# Shaping a minibinder for a tRNA-binding domain

Our target is the tRNA-binding domain of the phenylalanine–tRNA ligase beta subunit from Campylobacter jejuni. Its site spans strands, loops and a little helix, mixing charged side chains with methionines and leucines.

The target sequence: LKAPDKVVVGYVKEKIKHENSDKLSICQVDIGSETLQIVCGAANVDAGQFVAVATKGAIMPNGMEIKEAKLRGVDSCGMLCSSLELGFEKINEGIMLLDESIGKLELGRPLN

Our starting minibinder, 64 residues long: GKMTLKEKIKEAKEVAEEYAKENKGEPEPTADDYIYVIMHFYGYPIEEGMSPEELREEIIEILQ

Co-folded model of the target and the binder:
């Protein structure tokens, strides 16, 4: 199993609801070298989680390139990935929550 | 049970329109714009058992 290039371990430091959306959250995600603001619509996202972060330039299995973009007026600098988005079997409803089953949870560590 | 693709597109419409305007300066979102927005709402795959090409074609048909 291989994740796309530029997908790294991250830690959700803060999650707040998007003011103008019932489904979207604005997350501050620490990837070791920096903290990225990432908009996420998954119901299971919360502060305190280790997550798979597709950073700018990652090419997802469907061919889509992750980029900096505004979502409902808020800058999003990445995507929090589901296990299916990484080429794994379904593990969680929503985004994949990482634990030590993938090895040491070092922030910024590539998942490829 | 689960939301249909048509329902996901309906829910994403305003955000996709905003996305096209805010990021591309365009009044109408493409199927790829919808795909990008829906990935943030529901993750990938957007529709199980559908190739990226099939998904794009189906979204185009729904938007007609």
């Amino acid at each position: 199993l291989k994740a796309p290039d530029k997908v790294v371990v991250g830690y959700v430091k803060e999650k707040i609801k998007h003011e103008n959306s019932d489904k979207l959250s604005i997350c501050q995600v620490d990837i070791g070298s920096e903290t990225l603001q990432i908009v996420c619509g998954a119901a299971n996202v919360d502060a305190g989680q280790f997550v798979a972060v597709a950073t700018k330039g990652a090419i997802m299995p469907n061919g889509m390139e992750i980029k900096e973009a505004k979502l409902r007026g808020v800058d999003s600098c990445g995507m929090l990935c589901s296990s299916l988005e990484l080429g794994f079997e379904k593990i969680n409803e929503g985004i994949m929550l990482l634990d030590e089953s993938i090895g040491k949870l070092e922030l910024g560590r590539p998942l490829n | 049970g689960k939301m249909t693709l048509k329902e996901k597109i309906k829910e994403a419409k305003e955000v996709a329109e905003e996305y096209a305007k805010e990021n591309k300066g365009e009044p109408e979102p493409t199927a790829d714009d919808y795909i990008y927005v829906i990935m943030h709402f529901y993750g990938y795959p957007i529709e199980e058992g559908m190739s990226p090409e099939e998904l794009r074609e189906e979204i185009i048909e729904i938007l007609q």

All structures and binding effects here are computed, not measured, and may be mistaken. Each design modifies the current lead, initially this starting sequence. Replacements always name binder positions, and the residues they contact belong to the target.

## The binder's loop and flanking helices

We begin with E22D and Y44R. Glu22 meets the target's Lys70 and Gly73 backbone, while Tyr44 contacts Asn62, Ser82 and Glu85. The pair is predicted to be tolerated, with no real gain, so we keep the starting sequence. Asp22 retains Lys70 but loses the backbone hydrogen bond, and Arg44 only grazes the target. Perhaps the lost contacts contribute little.

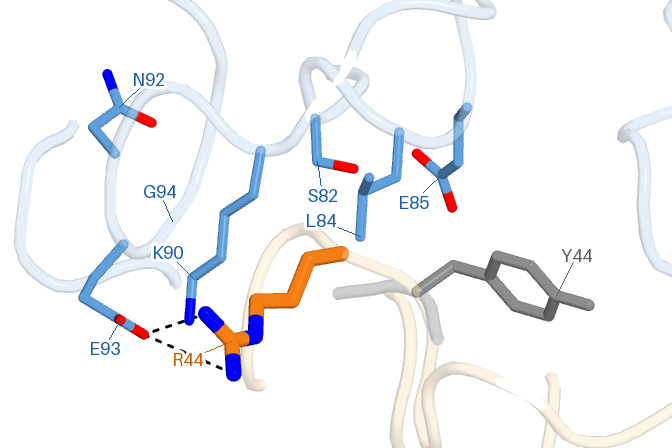
Y44R near Ser82, Glu85 and Lys90, with the old side chain gray, the new one orange and target residues blue. Each close-up shows one of several predicted models, with close polar atoms joined by dashes; a bond that most other predictions lack is treated as absent in the text.

Now consider G43H, Y44D, I46D and P52V. Gly43 brushes Glu85, Tyr44 has the contacts we just saw, Ile46 has no lasting partner, and Pro52 rests against Asn62. Computed binding goes up, making this the current lead. His43 nestles among Ala42, Met79 and Ile95 and hydrogen-bonds to Glu85; neither aspartate holds a contact. Val52 forms a backbone hydrogen bond with Asn62, plausibly because valine has the amide hydrogen that proline lacks. We cannot divide the credit.

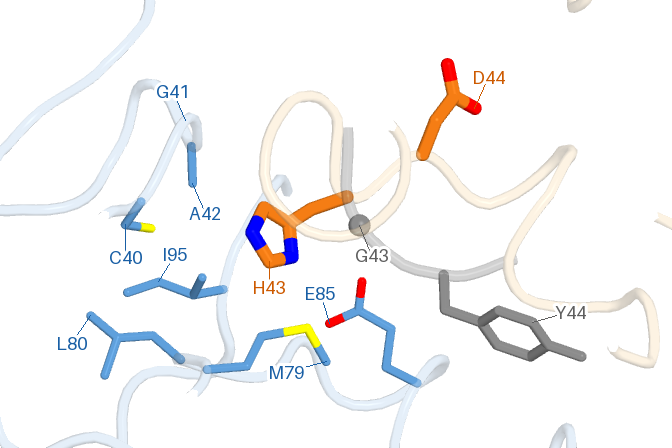
G43H and Y44D near the target's Ala42, Met79, Glu85 and Ile95.

Next come V15I and F41M. Val15 lies against Arg72, and Phe41 against Lys23 and Leu24. Predicted binding is much weaker. Both new residues keep those partners, but the binder's Tyr19 loses Lys67, Ala69 and Leu71, suggesting that the first helix shifts.

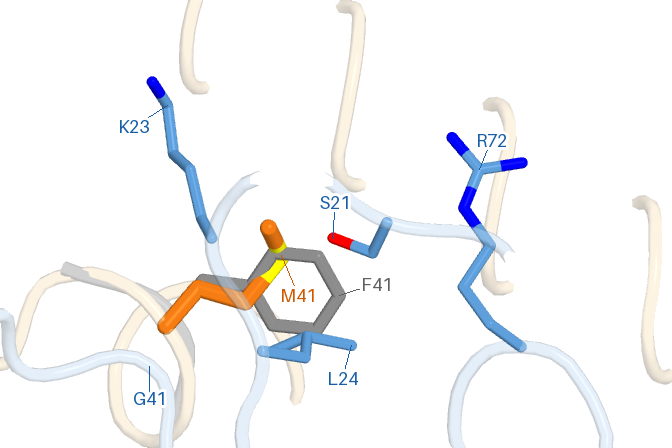
F41M beside the target's Lys23 and Leu24.

What about Y19I with V52D? Tyr19 hydrogen-bonds to Lys67 and covers Ala69 and Leu71; Val52 meets Asn62 and Gly63. Computed binding goes down sharply. Ile19 finds no stable partner, and Asp52 loses the backbone bond to Asn62. Either loss could be responsible.

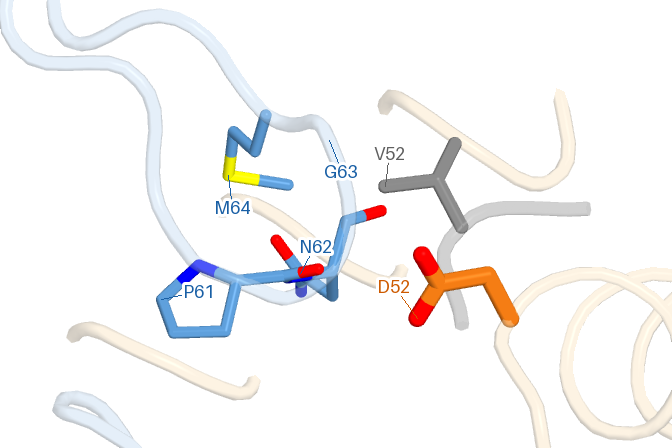
V52D beside the target's Asn62, Gly63 and Met64.

We then combine E22D, H43Y, S51L and L55N. Glu22 contacts Lys70 and Gly73, His43 bonds to Glu85, and Ser51 and Leu55 skim Asn62. The set is predicted to be damaging. Tyr43 reaches the Leu80 backbone but lacks the Glu85 bond, and the other new residues make little or no contact. The binder's Val52 also loses its backbone bond, so disrupted polar contacts may be the cost.

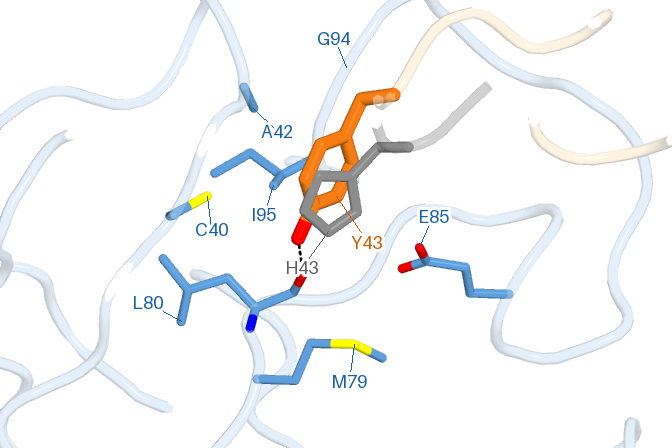
H43Y among the target's Ala42, Leu80, Glu85 and Ile95.

## Around the target's Lys23 and Arg72

Take E11D with F41M. Glu11 lightly contacts Lys23, while Phe41 leans on Lys23 and Leu24. Predicted binding is stronger, and we carry both forward in the current lead. Asp11 and Met41 only graze the target, so the contacts do not explain the gain. Notice that F41M has now appeared in designs with opposite outcomes.

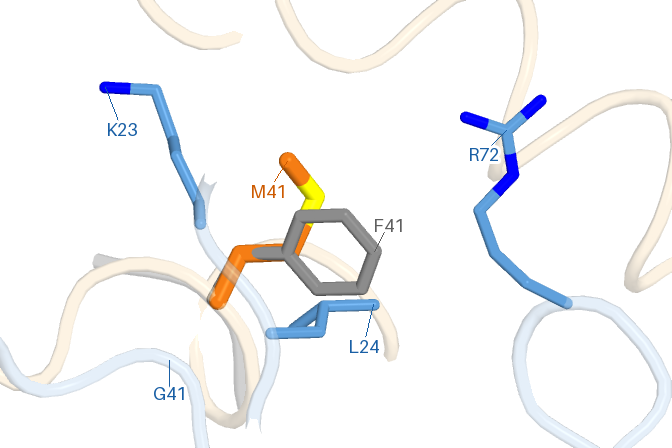
F41M near the target's Lys23, Leu24 and Gly41.

E14D and V15I both face Arg72, where Glu14 forms a salt bridge and Val15 provides packing. Together they are predicted to be severely damaging. Asp14 loses the bridge, possibly because it is one carbon shorter. Ile15 adds contact with Leu71, while the binder's Tyr19 leaves its usual partners.

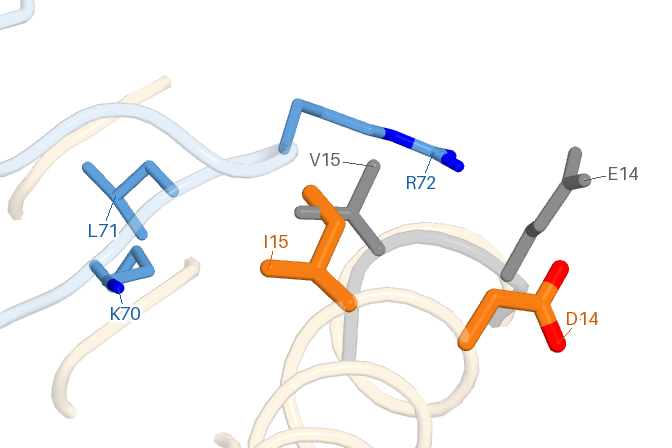
V15I and E14D near the target's Leu71 and Arg72.

Our next design combines N23W, M39H, M41L and H43L. Asn23 bonds to the Lys70 backbone, Met39 lies against Met64, Met79 and Glu85, Met41 skims Lys23 and Leu24, and His43 bonds to Leu80 and Glu85. Computed binding goes down steeply. The binder cannot be placed reliably on the target, leaving no contacts to interpret.

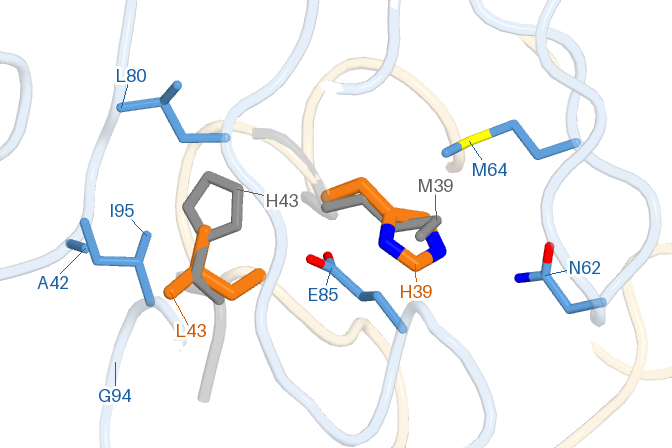
H43L and M39H with the target's Ala42, Met64, Leu80 and Glu85.

Here we pair V15I with K24Y. Val15 touches Arg72, and the binder's Lys24 has no regular partner. Predicted binding is essentially unchanged, and the current lead stays. Ile15 keeps Arg72, while Tyr24 hydrogen-bonds to Lys67. Isoleucine can apparently be accommodated, although the new bond might mask a cost.

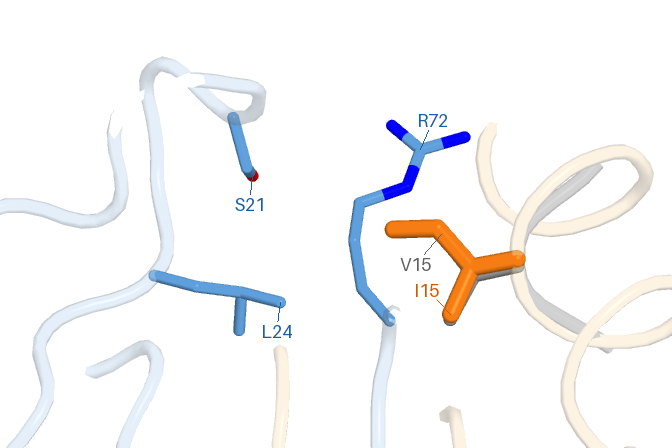
V15I near the target's Ser21, Leu24 and Arg72.

## Along the target's strands

Turn to Y36Q and V52T. Tyr36 lies over Met64 and Lys67 and bonds to the latter's backbone; Val52 contacts Asn62 through Met64. Predicted binding is far weaker. Both new residues hydrogen-bond to target backbone, but Gln36 loses Met64 and Thr52 packs less broadly. Polar bonds seem a poor substitute for hydrophobic coverage here.

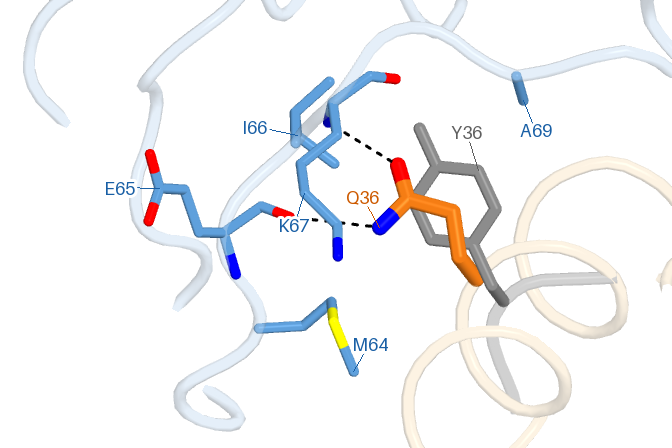
Y36Q beside the target's Met64, Glu65 and Lys67.

Now we make E14G, Y19I, H43M and V52L. Glu14 pairs with Arg72, Tyr19 spans Lys67, Ala69 and Leu71, His43 bonds to Leu80 and Glu85, and Val52 bonds to Asn62. These replacements are predicted to be highly damaging. Leu52 preserves its backbone bond, but Gly14 cannot form a salt bridge, Ile19 retains only Leu71, and Met43 lacks histidine's hydrogen bonds. The losses may add up.

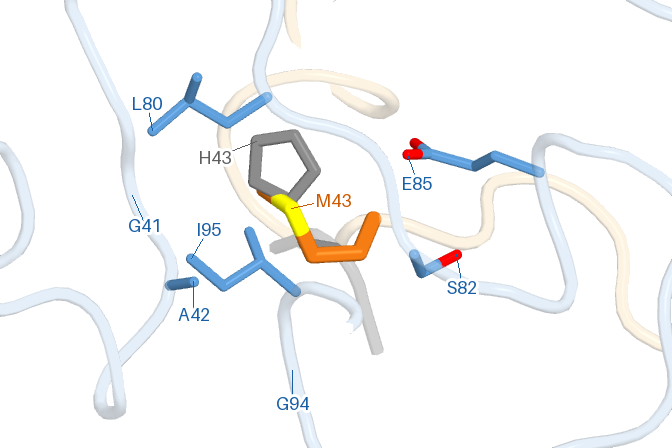
H43M among the target's Ala42, Leu80, Ser82 and Glu85.

Consider N23Y, I35V, H40M and V52F. Asn23 bonds to Lys70, Ile35 brushes Met64, His40 bonds to Gly41 and Gly78 while touching Leu71 and Met79, and Val52 bonds to Asn62. Computed binding goes down a long way. Met40 keeps the packing and Tyr23 finds the Glu68 backbone, but all those original hydrogen bonds disappear, which may explain the drop.

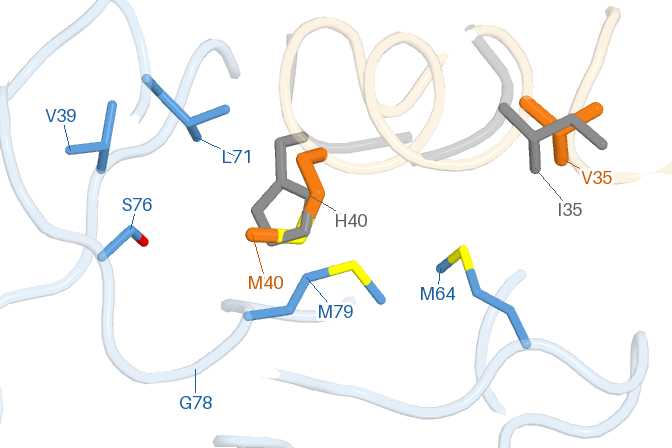
H40M and I35V near the target's Met64, Leu71, Gly78 and Met79.

## The binder's first helix and its surroundings

What happens with Y19E and Y42W? Tyr19 contacts Lys67, Ala69 and Leu71, and Tyr42 rests on Lys23. Predicted binding is much weaker. Trp42 keeps its partner, whereas Glu19 scarcely reaches the target. A carboxylate probably suits the nonpolar alanine and leucine less well than a ring does.

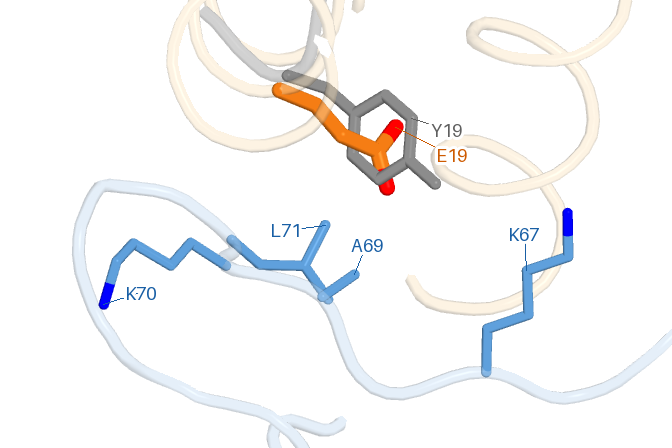
Y19E facing the target's Lys67, Ala69 and Leu71.

With V15Y and N23W, we replace residues that touch Arg72 and the Ala69–Lys70 stretch, respectively. Computed binding goes down. Tyr15 gains a hydrogen bond to Ser21, and Trp23 spreads across Glu68 to Lys70 but loses the backbone bond. The added bulk may disturb the fit, since the binder's Tyr19 also loses its bond to Lys67.

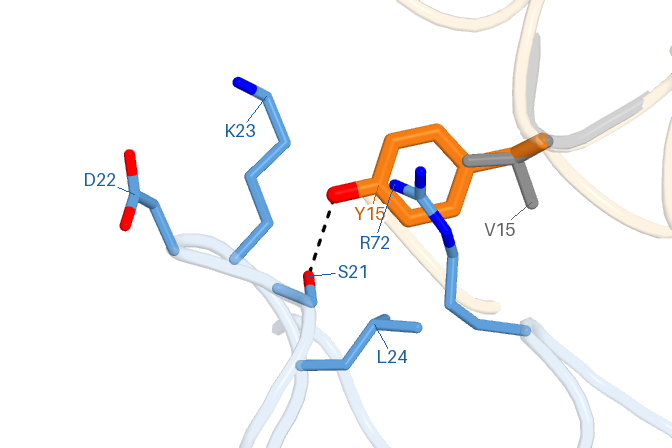
V15Y near the target's Ser21, Leu24 and Arg72.

Next are E18D and S51T. Glu18 forms a salt bridge with Arg72, and Ser51 skims Asn62. The pair is predicted to be advantageous and joins the current lead. Both new residues keep these contacts, while the binder's Glu22 now engages Arg72 and its Asp11 pairs with Lys23. The shorter acid may let the helix settle differently, though neither replacement is tested alone.

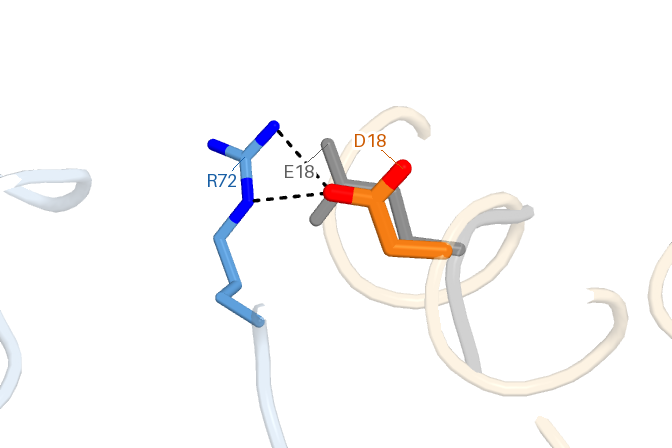
E18D beside the target's Arg72.

Then we try E14W, V15I, D18H and H40N. Glu14, Val15 and Asp18 surround Arg72, while His40 contacts Gly41, Leu71, Gly78 and Met79. The combination is predicted to be strongly damaging. No dependable bound arrangement emerges, so blaming the removal of the acids is only a chemical guess.

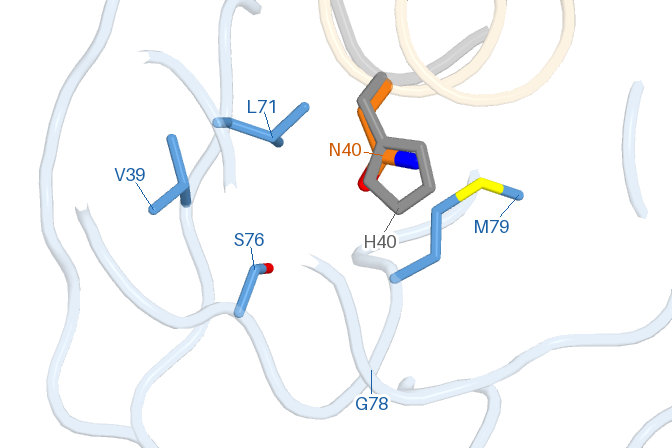
H40N with the target's Leu71, Gly78 and Met79.

## The whole interface

The best design carries E11D, E18D, F41M, G43H, Y44D, I46D, S51T and P52V. Its interface is modelled with confidence, and its predicted binding is far stronger than at the start.

Its sequence: GKMTLKEKIKDAKEVAEDYAKENKGEPEPTADDYIYVIMHMYHDPDEEGMTVEELREEIIEILQ

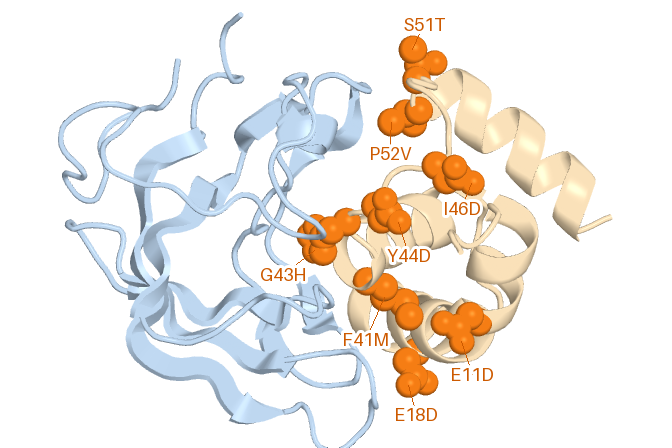
The final complex, with the target pale blue, the binder pale orange and side chains that differ from the start as orange spheres.

So what does this target want? The predictions favor acids at binder positions 11, 14 and 18, facing the target's Lys23 and Arg72. They favor tyrosines at 19 and 36, and histidines at 40 and 43, each combining packing with hydrogen bonding. The binder's Asn23 and Val52 secure target backbone, while its Met39 covers the target's methionines.

They disfavor designs that strip those rings, shorten Glu14, put large aromatics at 23 or make position 52 polar. Because the replacements come in groups, each of these preferences remains an inference.